Mutating an antibody Fv against a Fusarium RanBP2-type domain-containing protein

The target, a RanBP2-type domain-containing protein from the Fusarium sambucinum species complex: MAPITGIIDIHKNWRCDCGTINSIAEKYCTNCKEPRKKGSHALTHNNLKIGTLGTVFTDGREHWLYDKYSVDAYNLVVAEGC

The starting Fv: VH: QVQLVQSGAEVKKPGSSVKVSCKASGYTFTYYLIHWVRQAPGQGLEWMGWILPQNGITQYNEKFKGRVTITADKSTSTAYMELSSLRSEDTAVYYCARQDNGLDYWGQGTTVTVSS VL: DIQMTQSPSSLSASVGDRVTITCKASQNIDLYLAWYQQKPGKAPKSLISSAFILQSGVPSRFSGSGSGTDFTLTISSLQPEDFATYFCQQIDNLPSTFGQGTKVEIK

Predicted complex (target, then binder):
């Protein structure tokens, strides 16, 4: 019963409650130093909102809830821009 | 604070076109999809399509393919839906709505009446 | 196209009753379902997204559950302002589709 954290490839950034946008590699906000938590925005590299952090488990695993149409819209952009 | 304000009611003749506007405020317009949904009198909701204002990419309900055009103007934060070759069956209230997981904010609706 | 079937089409209930509305998808839509409330002459109002997430400003008496094909909207204690038609929407596949609606009337 390992949860699938499911960080999808186009999920490059996240937005902290303080408003600062951070790379997905940063588990703590570079401005306010708080960890990402339920409600944090999932963003593409050009900051299209594609989802929200739903759950952070006590062992540090994360469950992100992605907005399927926003993900599809971004993937269409990538397919056509190349 | 998020608000979508649509243009006023329209009365149209069959065969003509209508263009409905949807002005967004209170958020970053280019970061969210805008959908268009219509509701005929006494009926349910029917999805027409969406646009990503950032770059103009659209998806349409096949039912309306060839008759509907959805556009966006980033400089005015306004989305548009144009429906051509109008028929009496197109009489409905037309809504714009913002995508954030579901359709979290809706415009007030624009009544389009098609009659001869 | 994914067909969304709501049950019941209408119901009458008293203030304080627990009301349950179901929505069934013709295929697996995971958790990509939203619930809306619509009053006569008004735009729909978002209640629930992702099957279970309560939207900001929506009273806690509203809740959503389910995944896959079977979904439920529950009003734990019906209030006079809850007279409305309720719609589900799948946002999993194109075209997006809505249930036919459930009209809630006070007895």
């Amino acid at each position: 019963m390992a949860p699938i954290t499911g960080i999808i490839d186009i999920h490059k950034n996240w937005r902290c409650d303080c408003g600062t946008i951070n790379s997905i590699a940063e588990k703590y906000c570079t401005n306010c130093k708080e960890p990402r938590k339920k409600g944090s925005h999932a963003l593409t590299h050009n900051n299209l909102k594609i989802g929200t952090l739903g759950t952070v488990f006590t062992d540090g695993r994360e469950h992100w809830l992605y907005d399927k149409y926003s993900v599809d819209a971004y993937n269409l952009v990538v397919a056509e821009g190349c | 604070q998020v608000q979508l304000v649509q243009s006023g009611a329209e009365v149209k003749k069959p065969g003509s076109s209508v263009k409905v506007s949807c002005k967004a405020s209170g958020y970053t317009f280019t970061y969210y999809l805008i959908h268009w949904v219509r509701q005929a009198p006494g009926q349910g909701l029917e999805w027409m399509g969406w646009i990503l204002p950032q770059n103009g990419i659209t998806q349409y309900n096949e039912k309306f393919k060839g008759r509907v055009t959805i556009t966006a103007d980033k400089s005015t934060s306004t989305a548009y839906m144009e429906l051509s070759s109008l028929r009496s069956e197109d009489t409905a209230v037309y809504y714009c709505a913002r995508q954030d997981n579901g359709l979290d904010y809706w415009g007030q609706g624009t009544t389009v009446t098609v009659s001869s | 196209d994914i067909q969304m079937t709501q049950s019941p089409s209408s119901l009458s209930a008293s203030v304080g009753d627990r009301v349950t509305i179901t929505c069934k998808a013709s295929q697996n839509i995971d958790l990509y379902l939203a619930w809306y409330q619509q009053k006569p002459g008004k735009a729909p109002k978002s209640l629930i997204s992702s099957a279970f997430i309560l939207q900001s400003g929506v009273p806690s008496r509203f809740s959503g559950s389910g995944s896959g094909t079977d979904f439920t909207l529950t009003i734990s204690s019906l209030q006079p302002e809850d007279f409305a038609t309720y719609f589900c929407q799948q946002i999993d596949n194109l075209p997006s589709t809505f249930g036919q609606g459930t009209k809630v009337e006070i007895k």

HC and LC mark the antibody's heavy and light chains, and residues with neither label belong to the target. Numbering is sequential along each chain. All structures and changes in binding were computed, and none was confirmed by measurement.

The starting site centered on a helical stretch bearing K68, Y69, A73, L76 and V77, with both antibody chains gathered around Y69. HC also reached the loop from N46 to K49 and the acidic D67, while LC touched L65 on a strand. Each candidate was compared with the reference, the best design so far, which was initially the starting Fv.

1. HC D100T and LC S96W replaced a salt-bridge partner of K49 and a serine that lay against Y69 and shared a backbone hydrogen bond with it. The resulting Fv was predicted to be a far looser binder than the reference. It could not be placed reliably on the target. Lost charge pairing or crowding at Y69 could have been responsible.

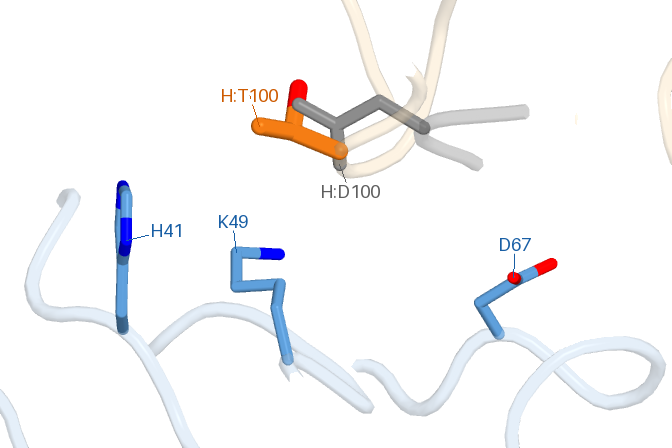
HC D100T is shown with the old side chain in gray, the new one in orange, and target H41, K49 and D67 in blue. Dashes in these pictures mark polar contacts in a single prediction; some don't hold up in repeat predictions, and the text doesn't count them.

2. HC I57W enlarged a CDR-H2 residue that touched L76. Taken alone, it might well bind less tightly than the reference, according to the prediction. Its contacts were uncertain, but the indole may have been too bulky beside the helix.

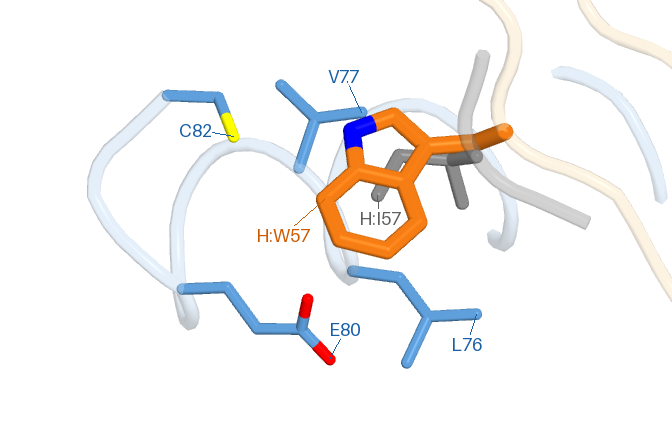
HC I57W is shown with target L76, V77, E80 and C82.

3. HC Y32K put lysine in place of a CDR-H1 ring that rested on K49. The computed effect on binding was unfavorable. No dependable geometry emerged, so repulsion between the lysines was only a plausible explanation.

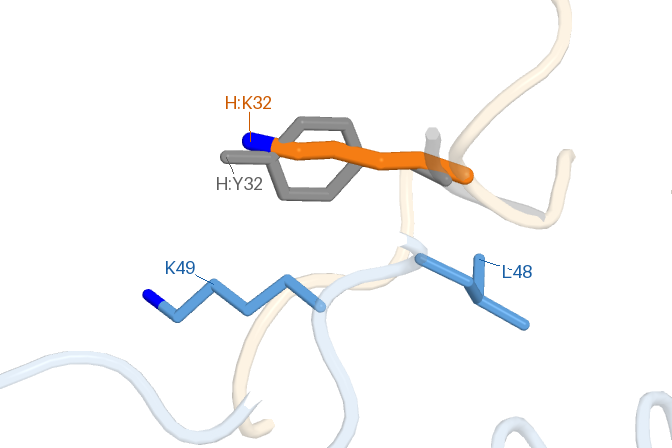
HC Y32K is shown with target L48 and K49.

4. HC W50R replaced the CDR-H2 tryptophan covering A73 and L76. The predicted outcome was a large loss of affinity. The bound arrangement was unresolved, but a charged group would probably suit this nonpolar patch poorly, since burying a charge strips away its water.

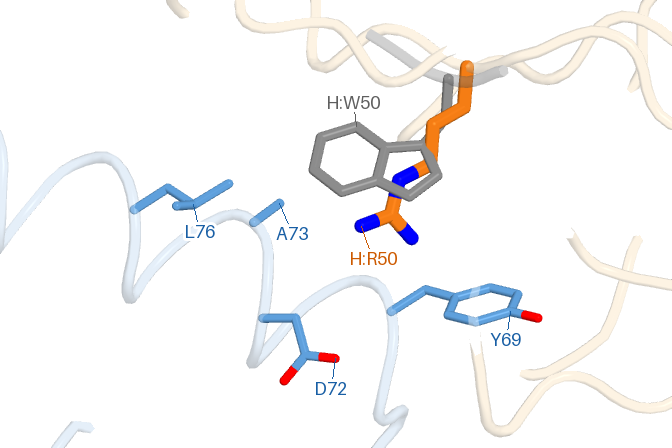
HC W50R is shown with target Y69, D72, A73 and L76.

5. HC L33Q changed a CDR-H1 leucine that lay against Y69 and A73. This candidate was modelled as a much weaker binder than the reference. Its contacts could not be assigned, though the amide may have lacked hydrogen-bond partners where leucine had needed none.

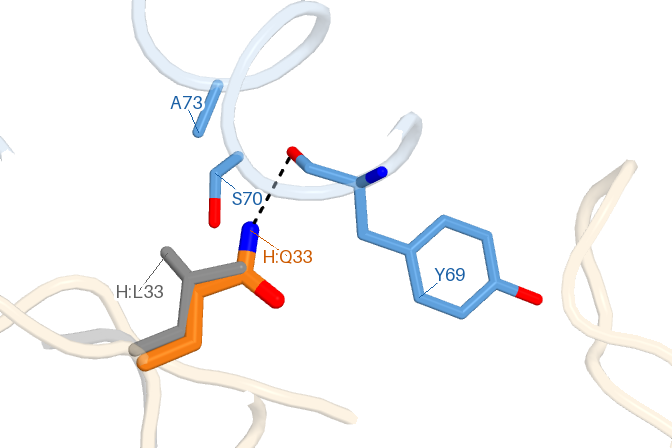
HC L33Q is shown with target Y69, S70 and A73.

6. HC Q99H and HC D100K altered neighbors in CDR-H3. The glutamine had hydrogen-bonded to D67 and touched Y69, and the aspartate had paired with K49. Taken together, they were expected to weaken binding greatly. No reliable complex was obtained. Reversing the charge beside K49 was a likely cause, although neither mutation was tested alone.

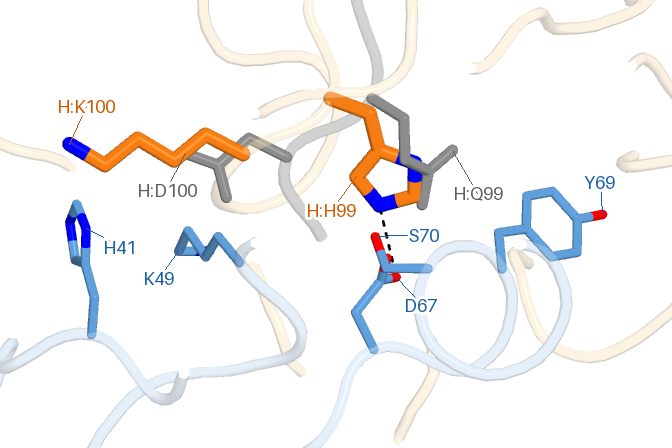
HC Q99H and HC D100K are shown with target H41, K49, D67, Y69 and S70.

7. HC Q54G removed a CDR-H2 side chain that hydrogen-bonded to N46. The prediction for binding was unfavorable. With the placement in doubt, either the missing bond or glycine's extra flexibility might have explained it.

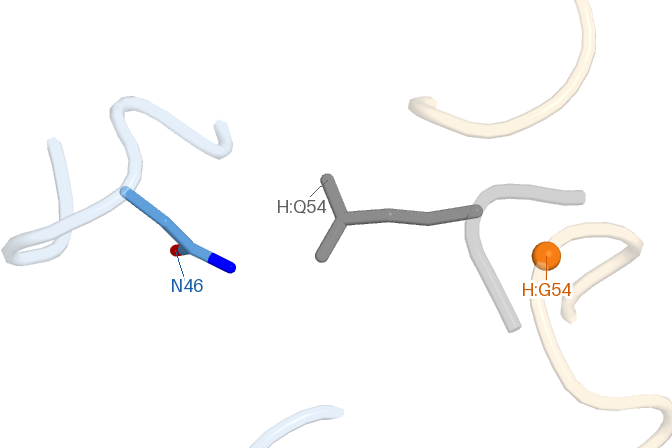
HC Q54G is shown with target N46.

8. HC W50L put a smaller nonpolar residue where tryptophan met A73 and L76. A loss of affinity was predicted, though milder than with arginine. The new contacts were unclear, but the two substitutions suggested that this position needed both nonpolar character and a broad surface.

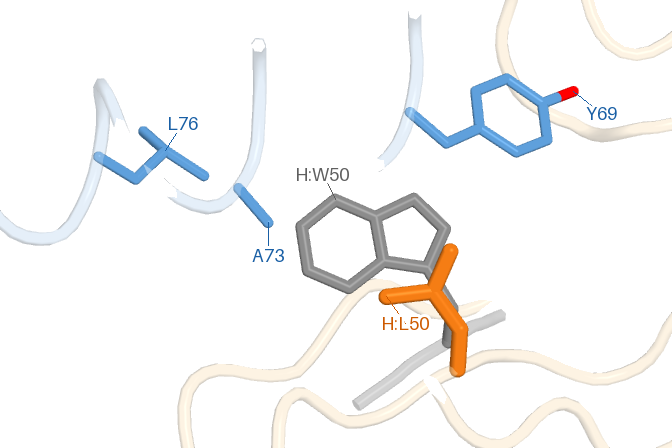
HC W50L is shown with target Y69, A73 and L76.

9. HC Y31F took the hydroxyl from a CDR-H1 ring touching N47, and HC Q54V replaced the hydrogen-bond partner of N46. The result was a looser predicted binder than the reference. Its structure was too uncertain to interpret. Losing the glutamine fitted the earlier glycine result, but HC Y31F could also have contributed.

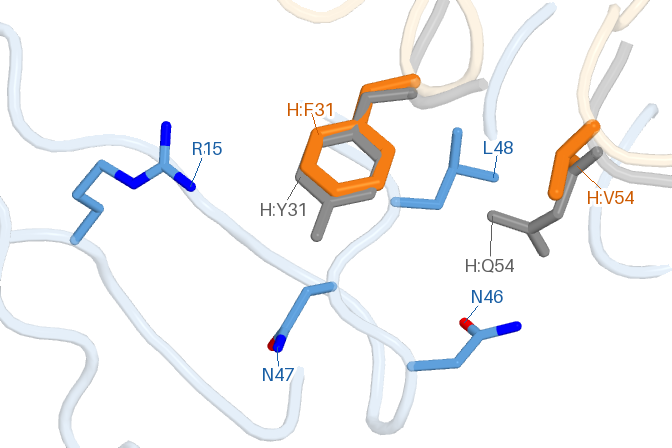
HC Y31F and HC Q54V are shown with target R15, N46, N47 and L48.

10. LC L94R replaced a CDR-L3 leucine lying against Y69. On its own, it was expected to bind about as tightly as the reference, and it was not kept. The arginine only grazed Y69, and HC N55 lost contact with V77, suggesting that neither contact had contributed much.

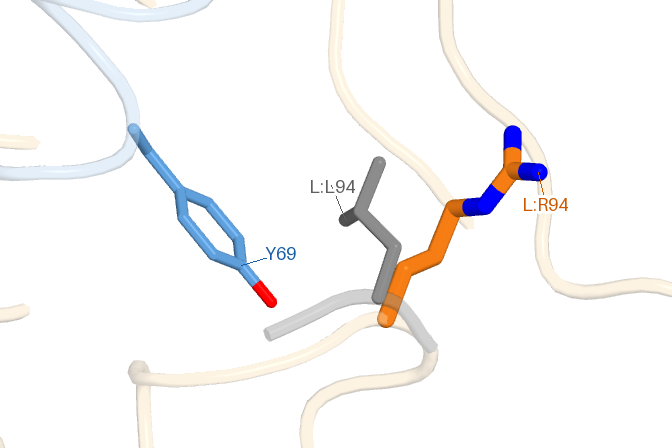
LC L94R is shown with target Y69.

11. HC Y31D exchanged the ring on N47 for a short acidic side chain. It had essentially no computed effect on binding, so the starting Fv remained the reference. The aspartate formed a salt bridge with R15, which perhaps just repaid the lost packing.

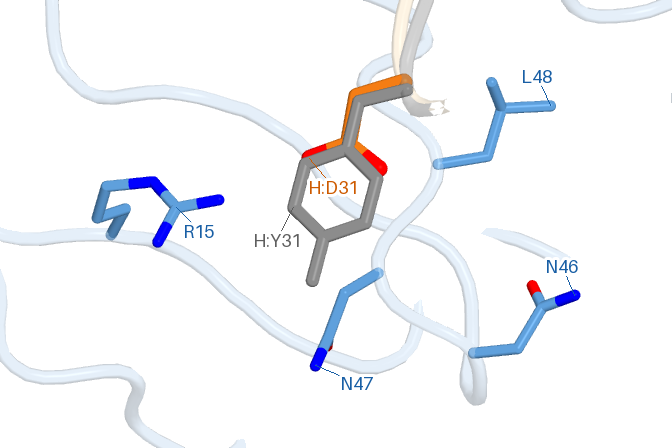
HC Y31D is shown with target R15, N46, N47 and L48.

12. HC N55F replaced a CDR-H2 asparagine that touched V77. The predicted outcome was a gain of affinity, and this candidate became the reference. The phenylalanine lay against both V77 and N46, probably giving better nonpolar coverage between the target's helix and loop. The hydrogen bond from HC Q54 shifted to the backbone of N46, and LC S96 gained one to Y69.

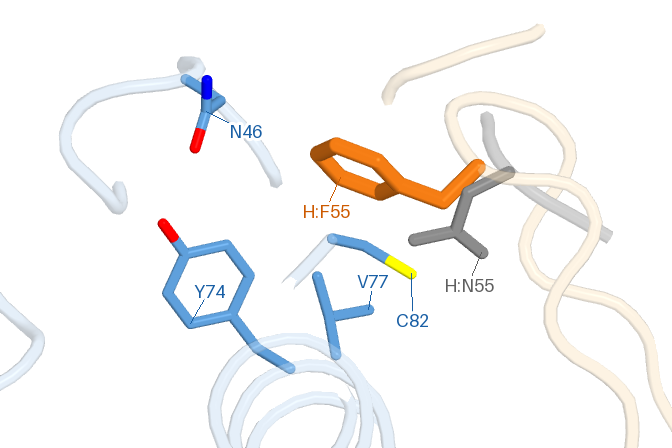
HC N55F is shown with target N46, Y74, V77 and C82.

13. HC Q99L removed the amide that hydrogen-bonded to D67, from a side chain touching D67 and Y69. The resulting Fv was predicted to bind about as tightly as the reference and was set aside. Leucine merely brushed D67, Y69 and S70, and LC S96 lost its new hydrogen bond. Added contacts, of HC Y31 with R15, HC L33 with S70 and HC W50 with Y69, may have compensated.

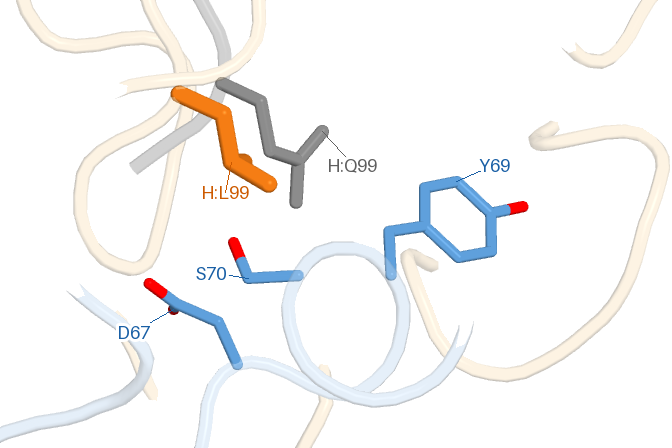
HC Q99L is shown with target D67, Y69 and S70.

14. LC I91L moved the branch point of a CDR-L3 side chain touching Y69. By itself, it roughly matched the reference in modelled affinity and was not adopted. Leucine still met Y69. Nearby changes may have cancelled out: among them, LC D92 gained a salt bridge with K68, while HC L33 lost contact with A73.

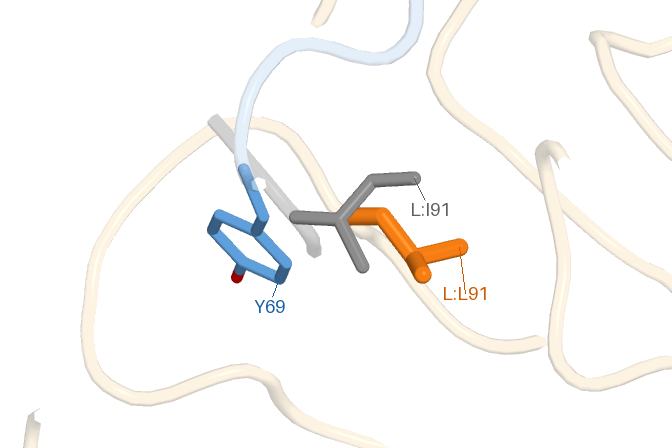
LC I91L is shown with target Y69.

15. HC L52P replaced a CDR-H2 leucine that contacted L48 and A73. The computed effect on binding was favorable, and the mutation joined HC N55F in the reference. Proline made no lasting contact with the target, so direct packing did not explain the gain. It may have reshaped or stiffened the loop: HC I57 now reached E80 and HC W50 reached Y69, while HC L33 traded Y69 for S70.

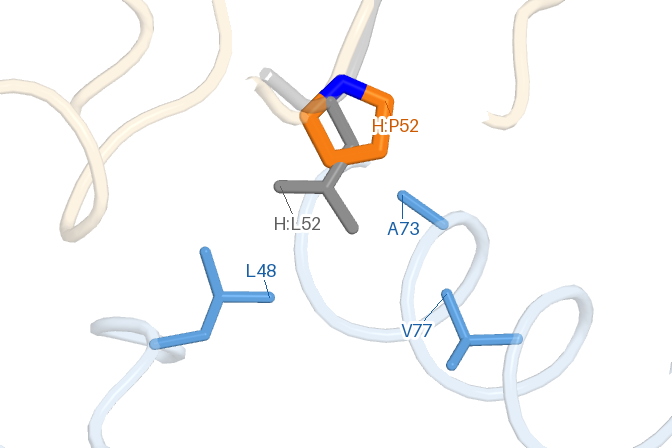
HC L52P is shown with target L48, A73 and V77.

16. HC N101W and LC I91L changed a CDR-H3 asparagine that had a backbone hydrogen bond to D67, and the isoleucine on Y69. A gain of affinity was predicted, and both were kept. Tryptophan preserved the backbone bond and spread over L65, Y66 and D67, while leucine stayed on Y69. HC Y31 gained contacts with H41 and K49, although some others were lost, including HC Q99's packing against D67. Since LC I91L had been neutral in an earlier reference, tryptophan was the likelier contributor, but a joint effect remained possible.

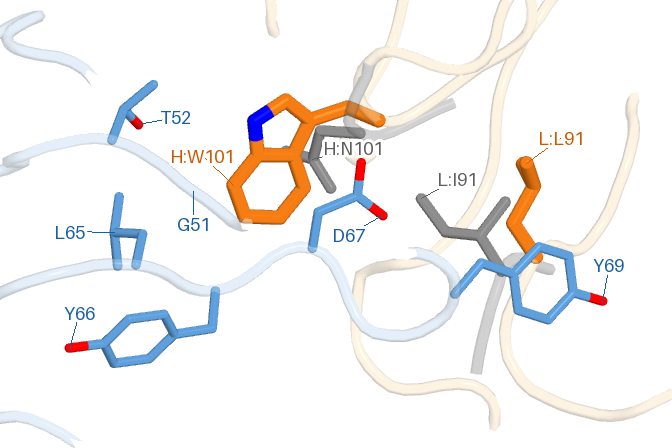
HC N101W and LC I91L are shown with target G51, T52, L65, Y66, D67 and Y69.

The best design carried HC L52P, HC N55F, HC N101W and LC I91L, and was predicted to bind far better than the starting Fv: VH: QVQLVQSGAEVKKPGSSVKVSCKASGYTFTYYLIHWVRQAPGQGLEWMGWIPPQFGITQYNEKFKGRVTITADKSTSTAYMELSSLRSEDTAVYYCARQDWGLDYWGQGTTVTVSS VL: DIQMTQSPSSLSASVGDRVTITCKASQNIDLYLAWYQQKPGKAPKSLISSAFILQSGVPSRFSGSGSGTDFTLTISSLQPEDFATYFCQQLDNLPSTFGQGTKVEIK

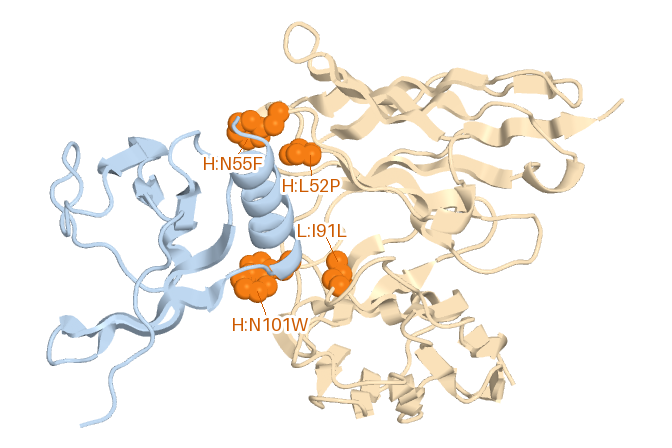
The whole final complex is shown with the target in pale blue, the Fv in pale orange, and side chains that differ from the start as orange spheres.

Overall, the predictions favored nonpolar coverage of the target's helical face: leucine at HC 33 and tryptophan at HC 50 over Y69 and A73, phenylalanine at HC 55 by Y74 and V77, isoleucine at HC 57 on L76, and leucine or isoleucine at LC 91 on Y69. They also favored proline at HC 52 and, with less certainty, tryptophan at HC 101 over L65 to D67 and aspartate at HC 100 opposite K49. Glutamine was preferred at HC 54 in the starting Fv, although its bond to N46 was absent from the final model.

The predictions tolerated aspartate at HC 31, leucine at HC 99 and arginine at LC 94. They argued against lysine beside K49, a polar amide at HC 33, a charged or smaller side chain at HC 50, and a bulky ring at HC 57.